# A nanobody against a DUF2249 protein, edit by edit

The starting design was a nanobody that lay against its target, a DUF2249 domain-containing protein from Burkholderiales, mainly through its CDR3 loop. All structures and effects described here came from a structural model and were plausible predictions, untested by experiment.

Target sequence: MAPKERRSLVFGKFDQLGVNATMELINDQDPVTLRSQFELEKPNLFSWETLESGPEVWRVAVTKLKTKHGAGHCCGACGG

Starting nanobody: QVQLQESGGGLVQAGGSLRLSCAASRSLDDDYSLNWYRQPPGMQRELVATIRRGGRTNYADSVKGRFTISRDRARNTVYLQMNSLKPEDTGVYYCNARERIPRVGLAIAYWGQGTQVTVSS

Co-folded model of the target and the binder:
């Protein structure tokens, strides 16, 4: 399984979350690499709560706390 | 973007009925299982009902015979029909969808924000 493909997919799903929405990651291994990538790429934007820690199933709740922009509305001309 | 929005909560008398809806912002195909959870005041969130691929359902013992989970694939919506409501059914009800992504060996689950159900005597 390619870790970079998994990272891109998970980050895409997270970016699509609304503020205060939660997604759970369910995996057969401890997702330590994904956690480190979230800490590097999205500091202060998420929370990470381990709900189940193996040995057969790891389940983690990832909540979006805020967006990078902070502003609630924007037209197409606002840019980023 | 997958977002889940619950609706249909409110105040209802004991013995009454209520139907909760959970609309998904995108199509949910057969790779999703759909669940309803509830969190009573001051208590832990608990599973209430599940509908899996193929339409198989499971219910918590406390709601069997009174609650029915169903889905409308054309509307991307899952329902929880709640009959013979009791004060014990009071709580925040959450919709949950689990998506399996076999290509990367991962499952992702999504939660709605919840809808309040209050059952008065």
């Amino acid at each position: 399984m390619a870790p970079k493909e998994r990272r891109s997919l998970v980050f895409g799903k997270f970016d699509q979350l609304g503020v205060n929405a939660t997604m759970e990651l369910i995996n057969d291994q401890d997702p330590v690499t994904l956690r480190s990538q979230f800490e590097l790429e999205k500091p202060n934007l998420f929370s990470w709560e381990t709900l189940e820690s193996g040995p057969e199933v790891w389940r983690v709740a990832v909540t979006k706390l805020k967006t990078k922009h902070g502003a609630g509305h924007c037209c197409g001309a606002c840019g980023g | 973007q997958v977002q889940l929005q619950e609706s249909g909560g409110g105040l209802v008398q004991a013995g009454g009925s209520l139907r909760l809806s959970c609309a998904a912002s995108r199509s949910l195909d057969d790779d999703y299982s759909l669940n309803w959870y509830r969190q009573p005041p001051g208590m832990q969130r608990e599973l209430v009902a599940t509908i899996r691929r193929g339409g198989r359902t499971n219910y918590a013992d406390s709601v069997k015979g009174r609650f029915t989970i169903s889905r409308d694939r054309a509307r991307n919506t899952v329902y929880l029909q709640m009959n013979s409501l009791k004060p014990e059914d009071t709580g925040v009800y959450y919709c949950n969808a689990r998506e399996r992504i076999p290509r990367v060996g991962l499952a992702i689950a999504y939660w709605g924000q919840g809808t309040q159900v209050t059952v008065s005597s």

Numbering runs sequentially along each chain, without an antibody scheme, and residues belong to the nanobody unless labelled as the target's.

Ala107, Ala109 and framework Trp111 ran alongside a target strand, forming backbone hydrogen bonds with target Ile26, Glu24 and Thr22, respectively. Between them, Ile108 rested on target Lys13, Met23 and Leu25, and Tyr110 on target Met23. Earlier residues of the loop met a helix: Glu99 paired with target Lys13, Arg103 paired with target Glu5, and Ile101, Val104 and Leu106 added nonpolar contact.

## 1. Tryptophan in place of Ile108

Tryptophan in place of Ile108 was expected to reduce affinity. The isoleucine had sat between helix and strand, against target Lys13, Met23 and Leu25. The mutant could not be placed reliably on the target, so its contacts were unknown, but the large indole ring may have outgrown that space.

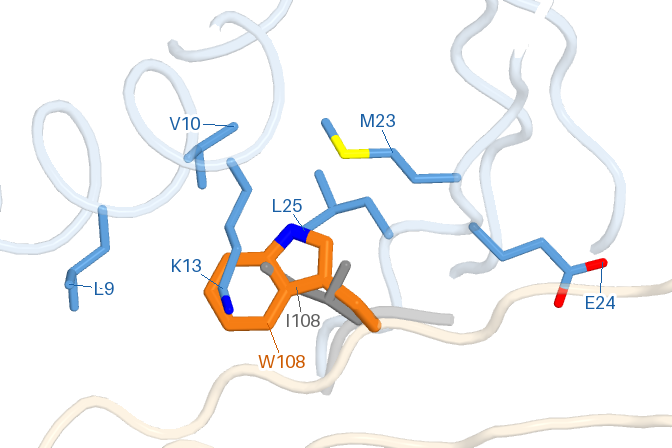
Tryptophan (orange) in place of Ile108 (gray), with target Leu9, Val10, Lys13, Met23, Glu24 and Leu25 in blue. Only one of the repeated predictions is pictured each time, with dashes for its possible hydrogen bonds; the discussion ignores those that don't recur across predictions.

## 2. Proline in place of Ala107

With proline in place of Ala107, affinity was expected to fall sharply. Alanine had both touched target Ile26 and bonded to its backbone, whereas the mutant had no dependable binding geometry. Proline lacks an amide hydrogen and restricts the backbone, so it probably disrupted the strand pairing.

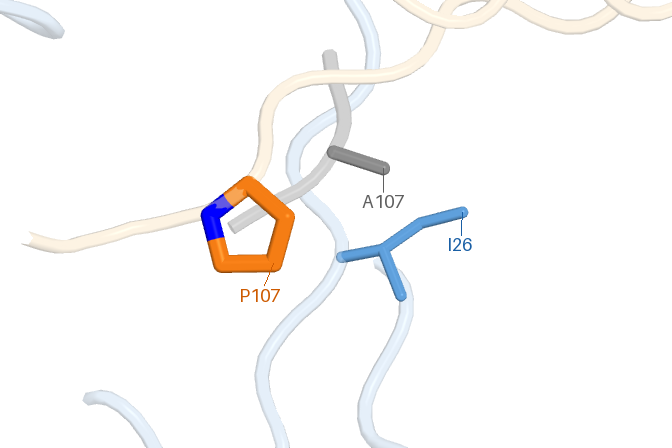
Proline in place of Ala107, beside target Ile26.

## 3. Lysine in place of Tyr110

Putting lysine in place of Tyr110 was expected to reduce affinity. The tyrosine had lain against target Met23, and the position of the mutant on the target was uncertain. A flexible, charged chain was probably a poor substitute for a broad ring over methionine.

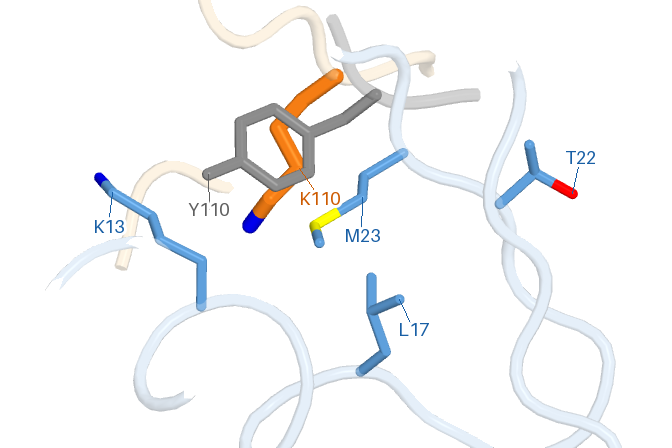
Lysine in place of Tyr110, with target Lys13, Leu17, Thr22 and Met23.

## 4. Glutamine in place of Arg98

Glutamine in place of Arg98 was expected to leave affinity about the same, and the starting sequence remained the best design so far. Arginine had stood near the likewise positive target Arg59, while the neutral glutamine only grazed target Ile26. Any repulsion between the arginines had apparently cost little.

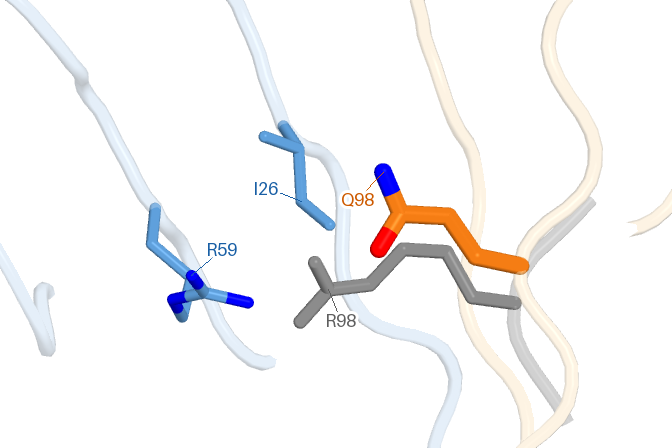
Glutamine in place of Arg98, with target Ile26 and Arg59.

## 5. Lysine in place of Gly105

Lysine in place of Gly105 was expected to enhance affinity, and this mutant became the best design so far. Glycine had only brushed target Met1 and Asn27, and lysine made similarly light contact with target Arg6, Ile26, Asn27 and Asp28. A positive charge near the aspartate may have helped, as may a less flexible backbone, but no firm new contact accounted for the gain.

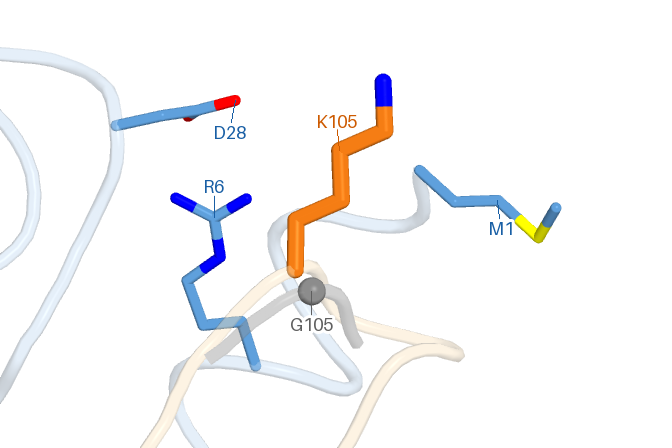
Lysine in place of Gly105, with target Met1, Arg6 and Asp28.

## 6. Tyrosine in place of Ile101

On the design carrying Lys105, tyrosine in place of Ile101 was expected to enhance affinity, and the edit was kept. Tyrosine preserved the packing against target Leu9 and added a hydrogen bond to target Lys13, which also gained a salt bridge from Asp29 in CDR1. A ring tipped with a hydroxyl seemed to suit this stretch of helix, where nonpolar and charged side chains lay a turn apart.

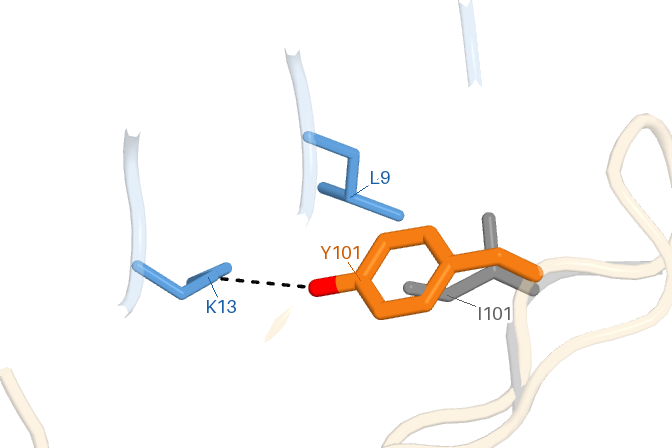
Tyrosine in place of Ile101, with target Leu9 and Lys13.

## 7. Lysine in place of Arg103

For lysine in place of Arg103, the expected result was reduced affinity. Arginine had formed a salt bridge with target Glu5, but lysine held no lasting contact, and framework Gln1 also lost its packing against target Gln16. Positive charge alone appeared insufficient; the longer reach and forked tip of arginine probably mattered.

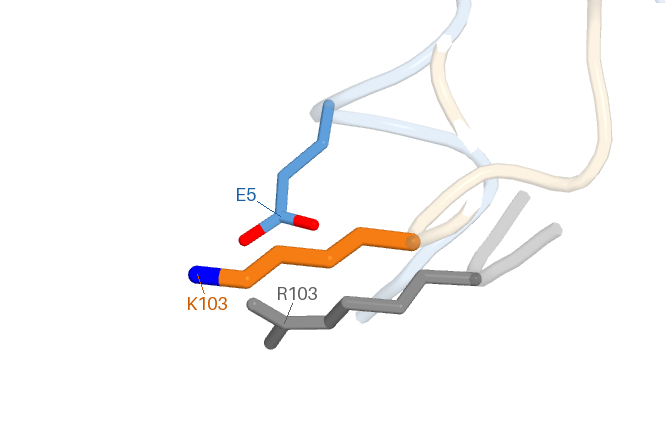
Lysine in place of Arg103, with target Glu5.

## 8. Tyrosine in place of Ile108

Tyrosine in place of Ile108 was expected to reduce affinity greatly. Where isoleucine had nestled against target Lys13, Met23 and Leu25, the mutant yielded no trustworthy arrangement. As with tryptophan, a rigid ring probably fitted badly, and burying a hydroxyl could have added to the cost.

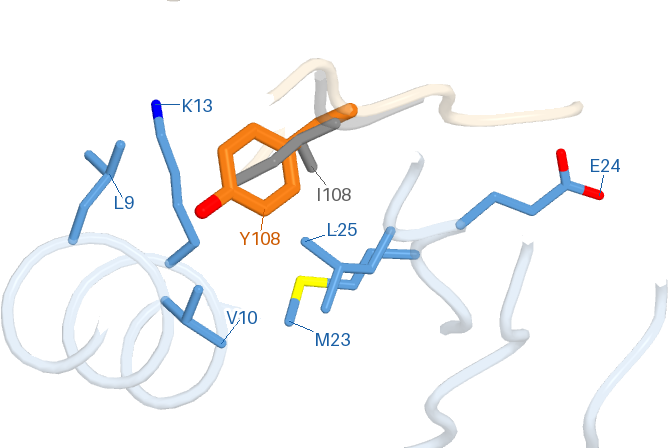
Tyrosine in place of Ile108, with target Leu9, Val10, Lys13, Met23, Glu24 and Leu25.

## 9. Lysine in place of Glu99

Lysine in place of Glu99, a charge reversal, made little difference to expected affinity and was not kept. The salt bridge from this position to target Lys13 disappeared, as did the bonds from Asp29 and Tyr101 to that residue. Meanwhile, Leu106 gained packing against target Leu25 and Tyr110 against target Leu17, and the positive Arg26 of CDR1 no longer sat near target Lys13. These changes may have offset the losses, or the polar bonds may have been worth little.

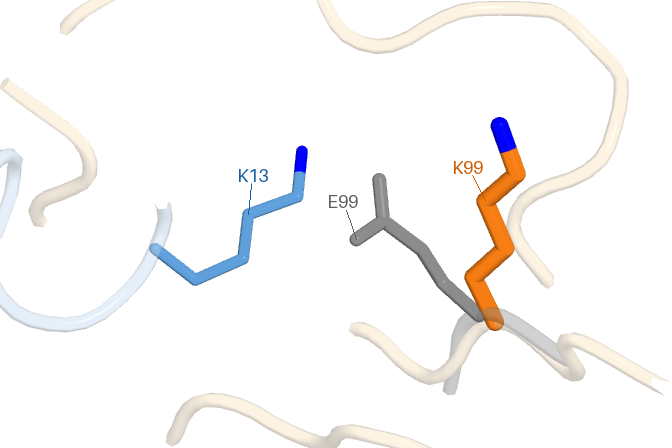
Lysine in place of Glu99, with target Lys13.

## 10. Leucine in place of Ile108

With leucine in place of Ile108, affinity was expected to drop. Leucine still met target Lys13 and Leu25 but lost the contact with target Met23. Because the two side chains have the same size and differ in where they branch, the result suggested that shape mattered here as well as nonpolar character.

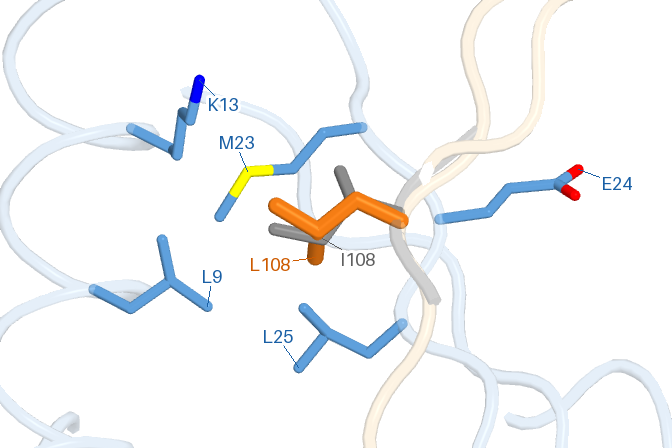
Leucine in place of Ile108, with target Leu9, Lys13, Met23, Glu24 and Leu25.

## 11. Arginine in place of Ala109

Arginine in place of Ala109 was expected to reduce affinity. It retained the backbone bond to target Glu24, added a salt bridge to that residue, and lay against target Glu24 and Ile26, but it also approached the positive target Arg59. Elsewhere, Lys105 settled against target Asp28, and Gln1 lost contact with target Leu17. Repulsion, or the cost of ordering a long side chain, may have outweighed the added contacts.

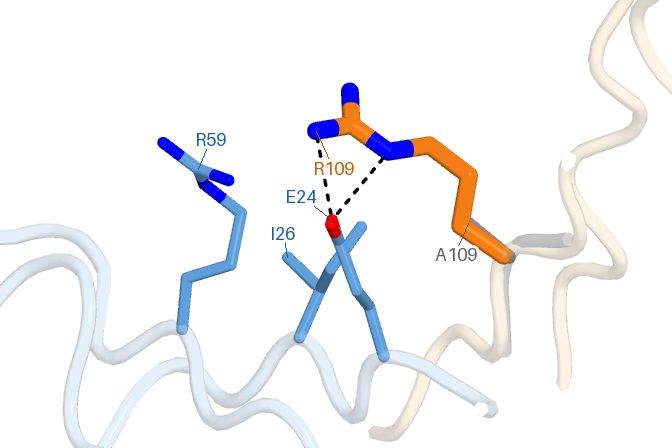
Arginine in place of Ala109, with target Glu24, Ile26 and Arg59.

## 12. Valine in place of Leu106

Valine in place of Leu106 left expected affinity essentially unchanged, so leucine stayed. In the best design so far, leucine only skimmed target Arg6, Leu9, Val10, Leu25, Ile26 and Asn27, whereas valine pressed against target Arg6. This position seemed to accept either nonpolar shape.

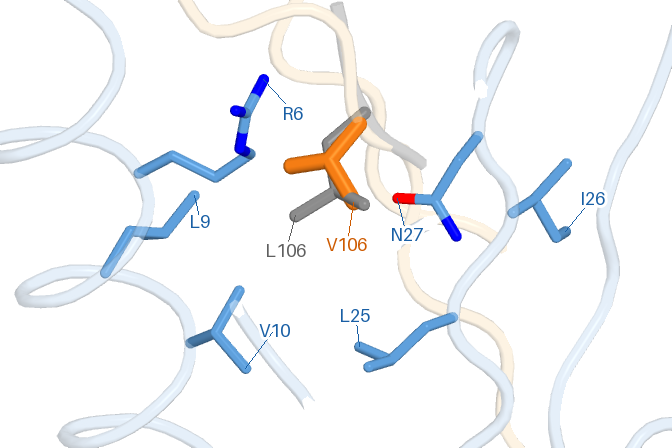
Valine in place of Leu106, with target Arg6, Leu9, Val10, Leu25, Ile26 and Asn27.

## 13. Glycine in place of Asp30

In CDR1, glycine in place of Asp30 was expected to enhance affinity, and it joined Lys105 and Tyr101 in the best design so far. Neither aspartate nor glycine touched the target consistently, so direct contacts did not explain the gain. Arg26 was no longer close to target Lys13, however, and a more pliable CDR1 may have let those like charges separate.

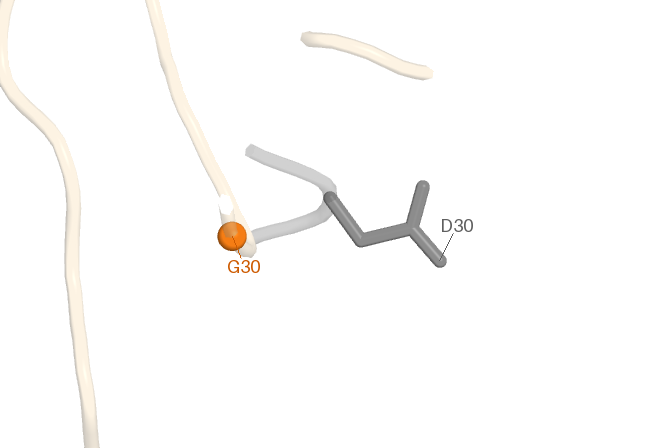
Glycine in place of Asp30, with no target residue near enough to be drawn.

## 14. Proline in place of Tyr110

Proline in place of Tyr110 was expected to reduce affinity severely. Tyrosine by now covered target Leu17 and Met23, while proline scarcely reached target Thr22 and Met23. Asp29 and Glu99 also lost their salt bridges to target Lys13. Ile108 gained contact with target Val10, and Trp111 recovered a backbone bond to target Thr22 that had lapsed since the start, but these apparently could not make up for the missing ring and other losses.

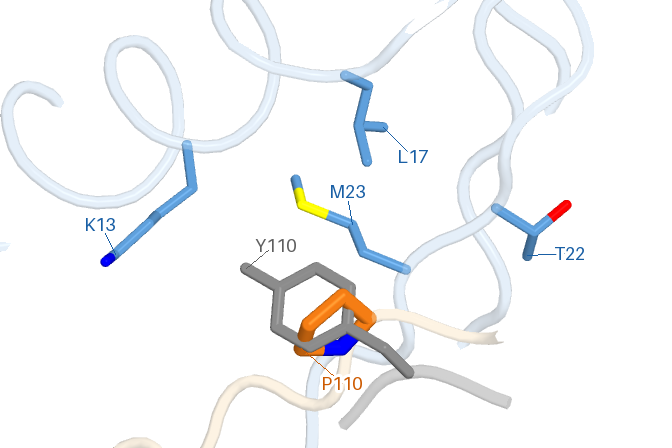
Proline in place of Tyr110, with target Lys13, Leu17, Thr22 and Met23.

## 15. Histidine in place of Tyr110

The mutant with histidine in place of Tyr110 had lower expected affinity. Packing against target Leu17 and Met23 gave way to faint contact with target Thr22 and Met23, and Arg26 again lay near target Lys13. Although aromatic, histidine is smaller and more polar than tyrosine. Together with lysine and proline, it pointed to a need for a large, mostly nonpolar surface here.

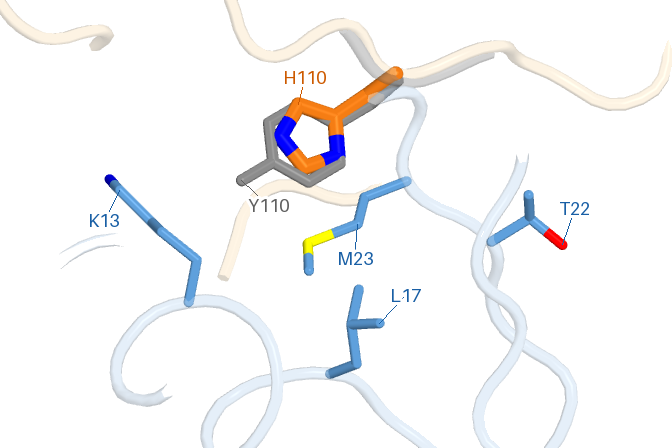
Histidine in place of Tyr110, with target Lys13, Leu17, Thr22 and Met23.

## 16. Tryptophan in place of Ile108, in a new background

Tryptophan in place of Ile108, now alongside Gly30, Tyr101 and Lys105, was expected to reduce affinity by a wide margin. The indole kept the contacts with target Lys13, Met23 and Leu25 and also reached target Val10 and Glu24. Tyr101 gained packing against target Lys13 and Leu106 against target Arg6, while Arg26 came close to the like charge of target Lys13. The extra contacts may have reflected crowding, with an oversized side chain forcing its neighbours to adjust.

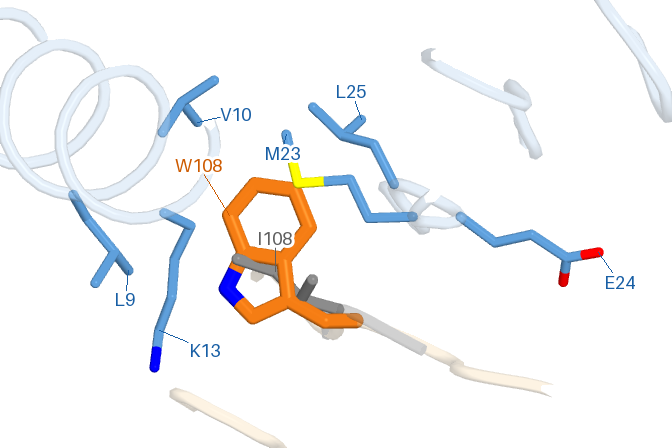
Tryptophan in place of Ile108, with target Leu9, Val10, Lys13, Met23, Glu24 and Leu25.

## 17. Tyrosine in place of Glu99

With tyrosine in place of Glu99, affinity was expected to hold roughly level, and glutamate was retained. Tyrosine found no stable partner, and target Lys13 lost its salt bridges with Glu99 and Asp29 and its hydrogen bond with Tyr101. As with lysine at this position, the loss seemed cheap, perhaps because water competes well for exposed polar groups.

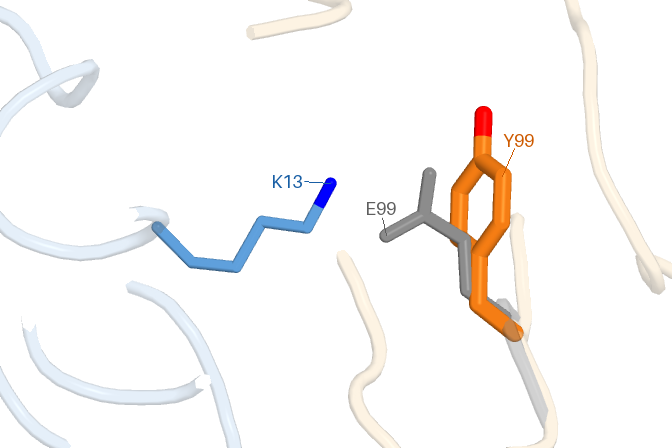
Tyrosine in place of Glu99, with target Lys13.

## 18. Methionine in place of Ala109

Methionine in place of Ala109 had no appreciable effect on expected affinity and was not carried forward. The backbone bond to target Glu24 persisted, and the longer side chain lay across target Glu24 and Ile26. Arginine had made the same packing contacts yet fared worse than alanine, which suggested that length was tolerated and positive charge was the likelier problem.

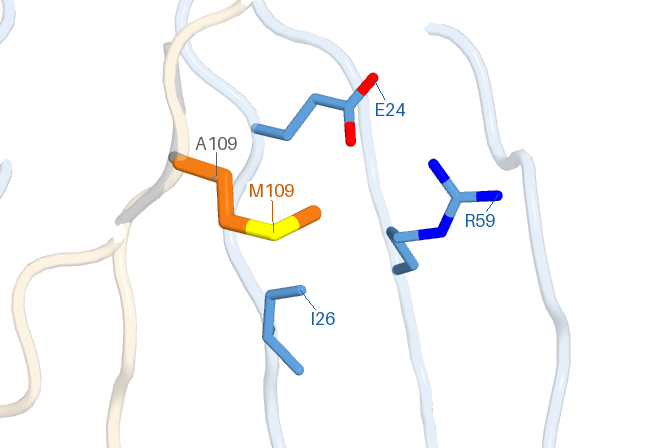
Methionine in place of Ala109, with target Glu24, Ile26 and Arg59.

## The final design and what the target wants

The best design overall carried glycine in place of Asp30, tyrosine in place of Ile101 and lysine in place of Gly105. Together, these edits were expected to enhance affinity greatly over the start, and the interface was modelled with confidence.

Final nanobody: QVQLQESGGGLVQAGGSLRLSCAASRSLDGDYSLNWYRQPPGMQRELVATIRRGGRTNYADSVKGRFTISRDRARNTVYLQMNSLKPEDTGVYYCNARERYPRVKLAIAYWGQGTQVTVSS

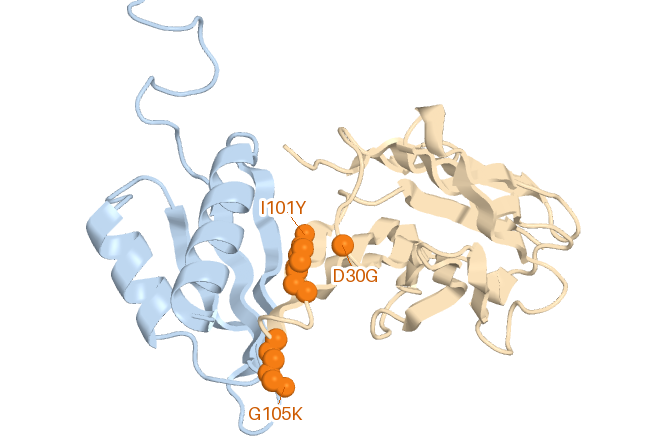
The whole final complex, with the target pale blue, the nanobody pale orange and the side chains that differ from the start as orange spheres.

The predictions favored a CDR3 that paired with the target strand through the backbones of Ala107 and Ala109 and filled the neighbouring nonpolar surface precisely. That meant isoleucine at 108, against target Lys13, Met23 and Leu25, and a broad tyrosine ring at 110, over target Leu17 and Met23. Along the helix, they favored arginine at 103 for target Glu5 and tyrosine at 101 for target Leu9 and Lys13. Lysine at 105, which finally rested on target Asp28, and glycine at 30, which probably acted indirectly, completed the design.

Positions 98, 99 and 106 tolerated the replacements tried, and 109 accepted methionine. The predictions weighed against proline at 107 or 110, aromatic bulk or altered branching at 108, smaller or charged side chains at 110, lysine at 103, and arginine at 109, close to target Arg59.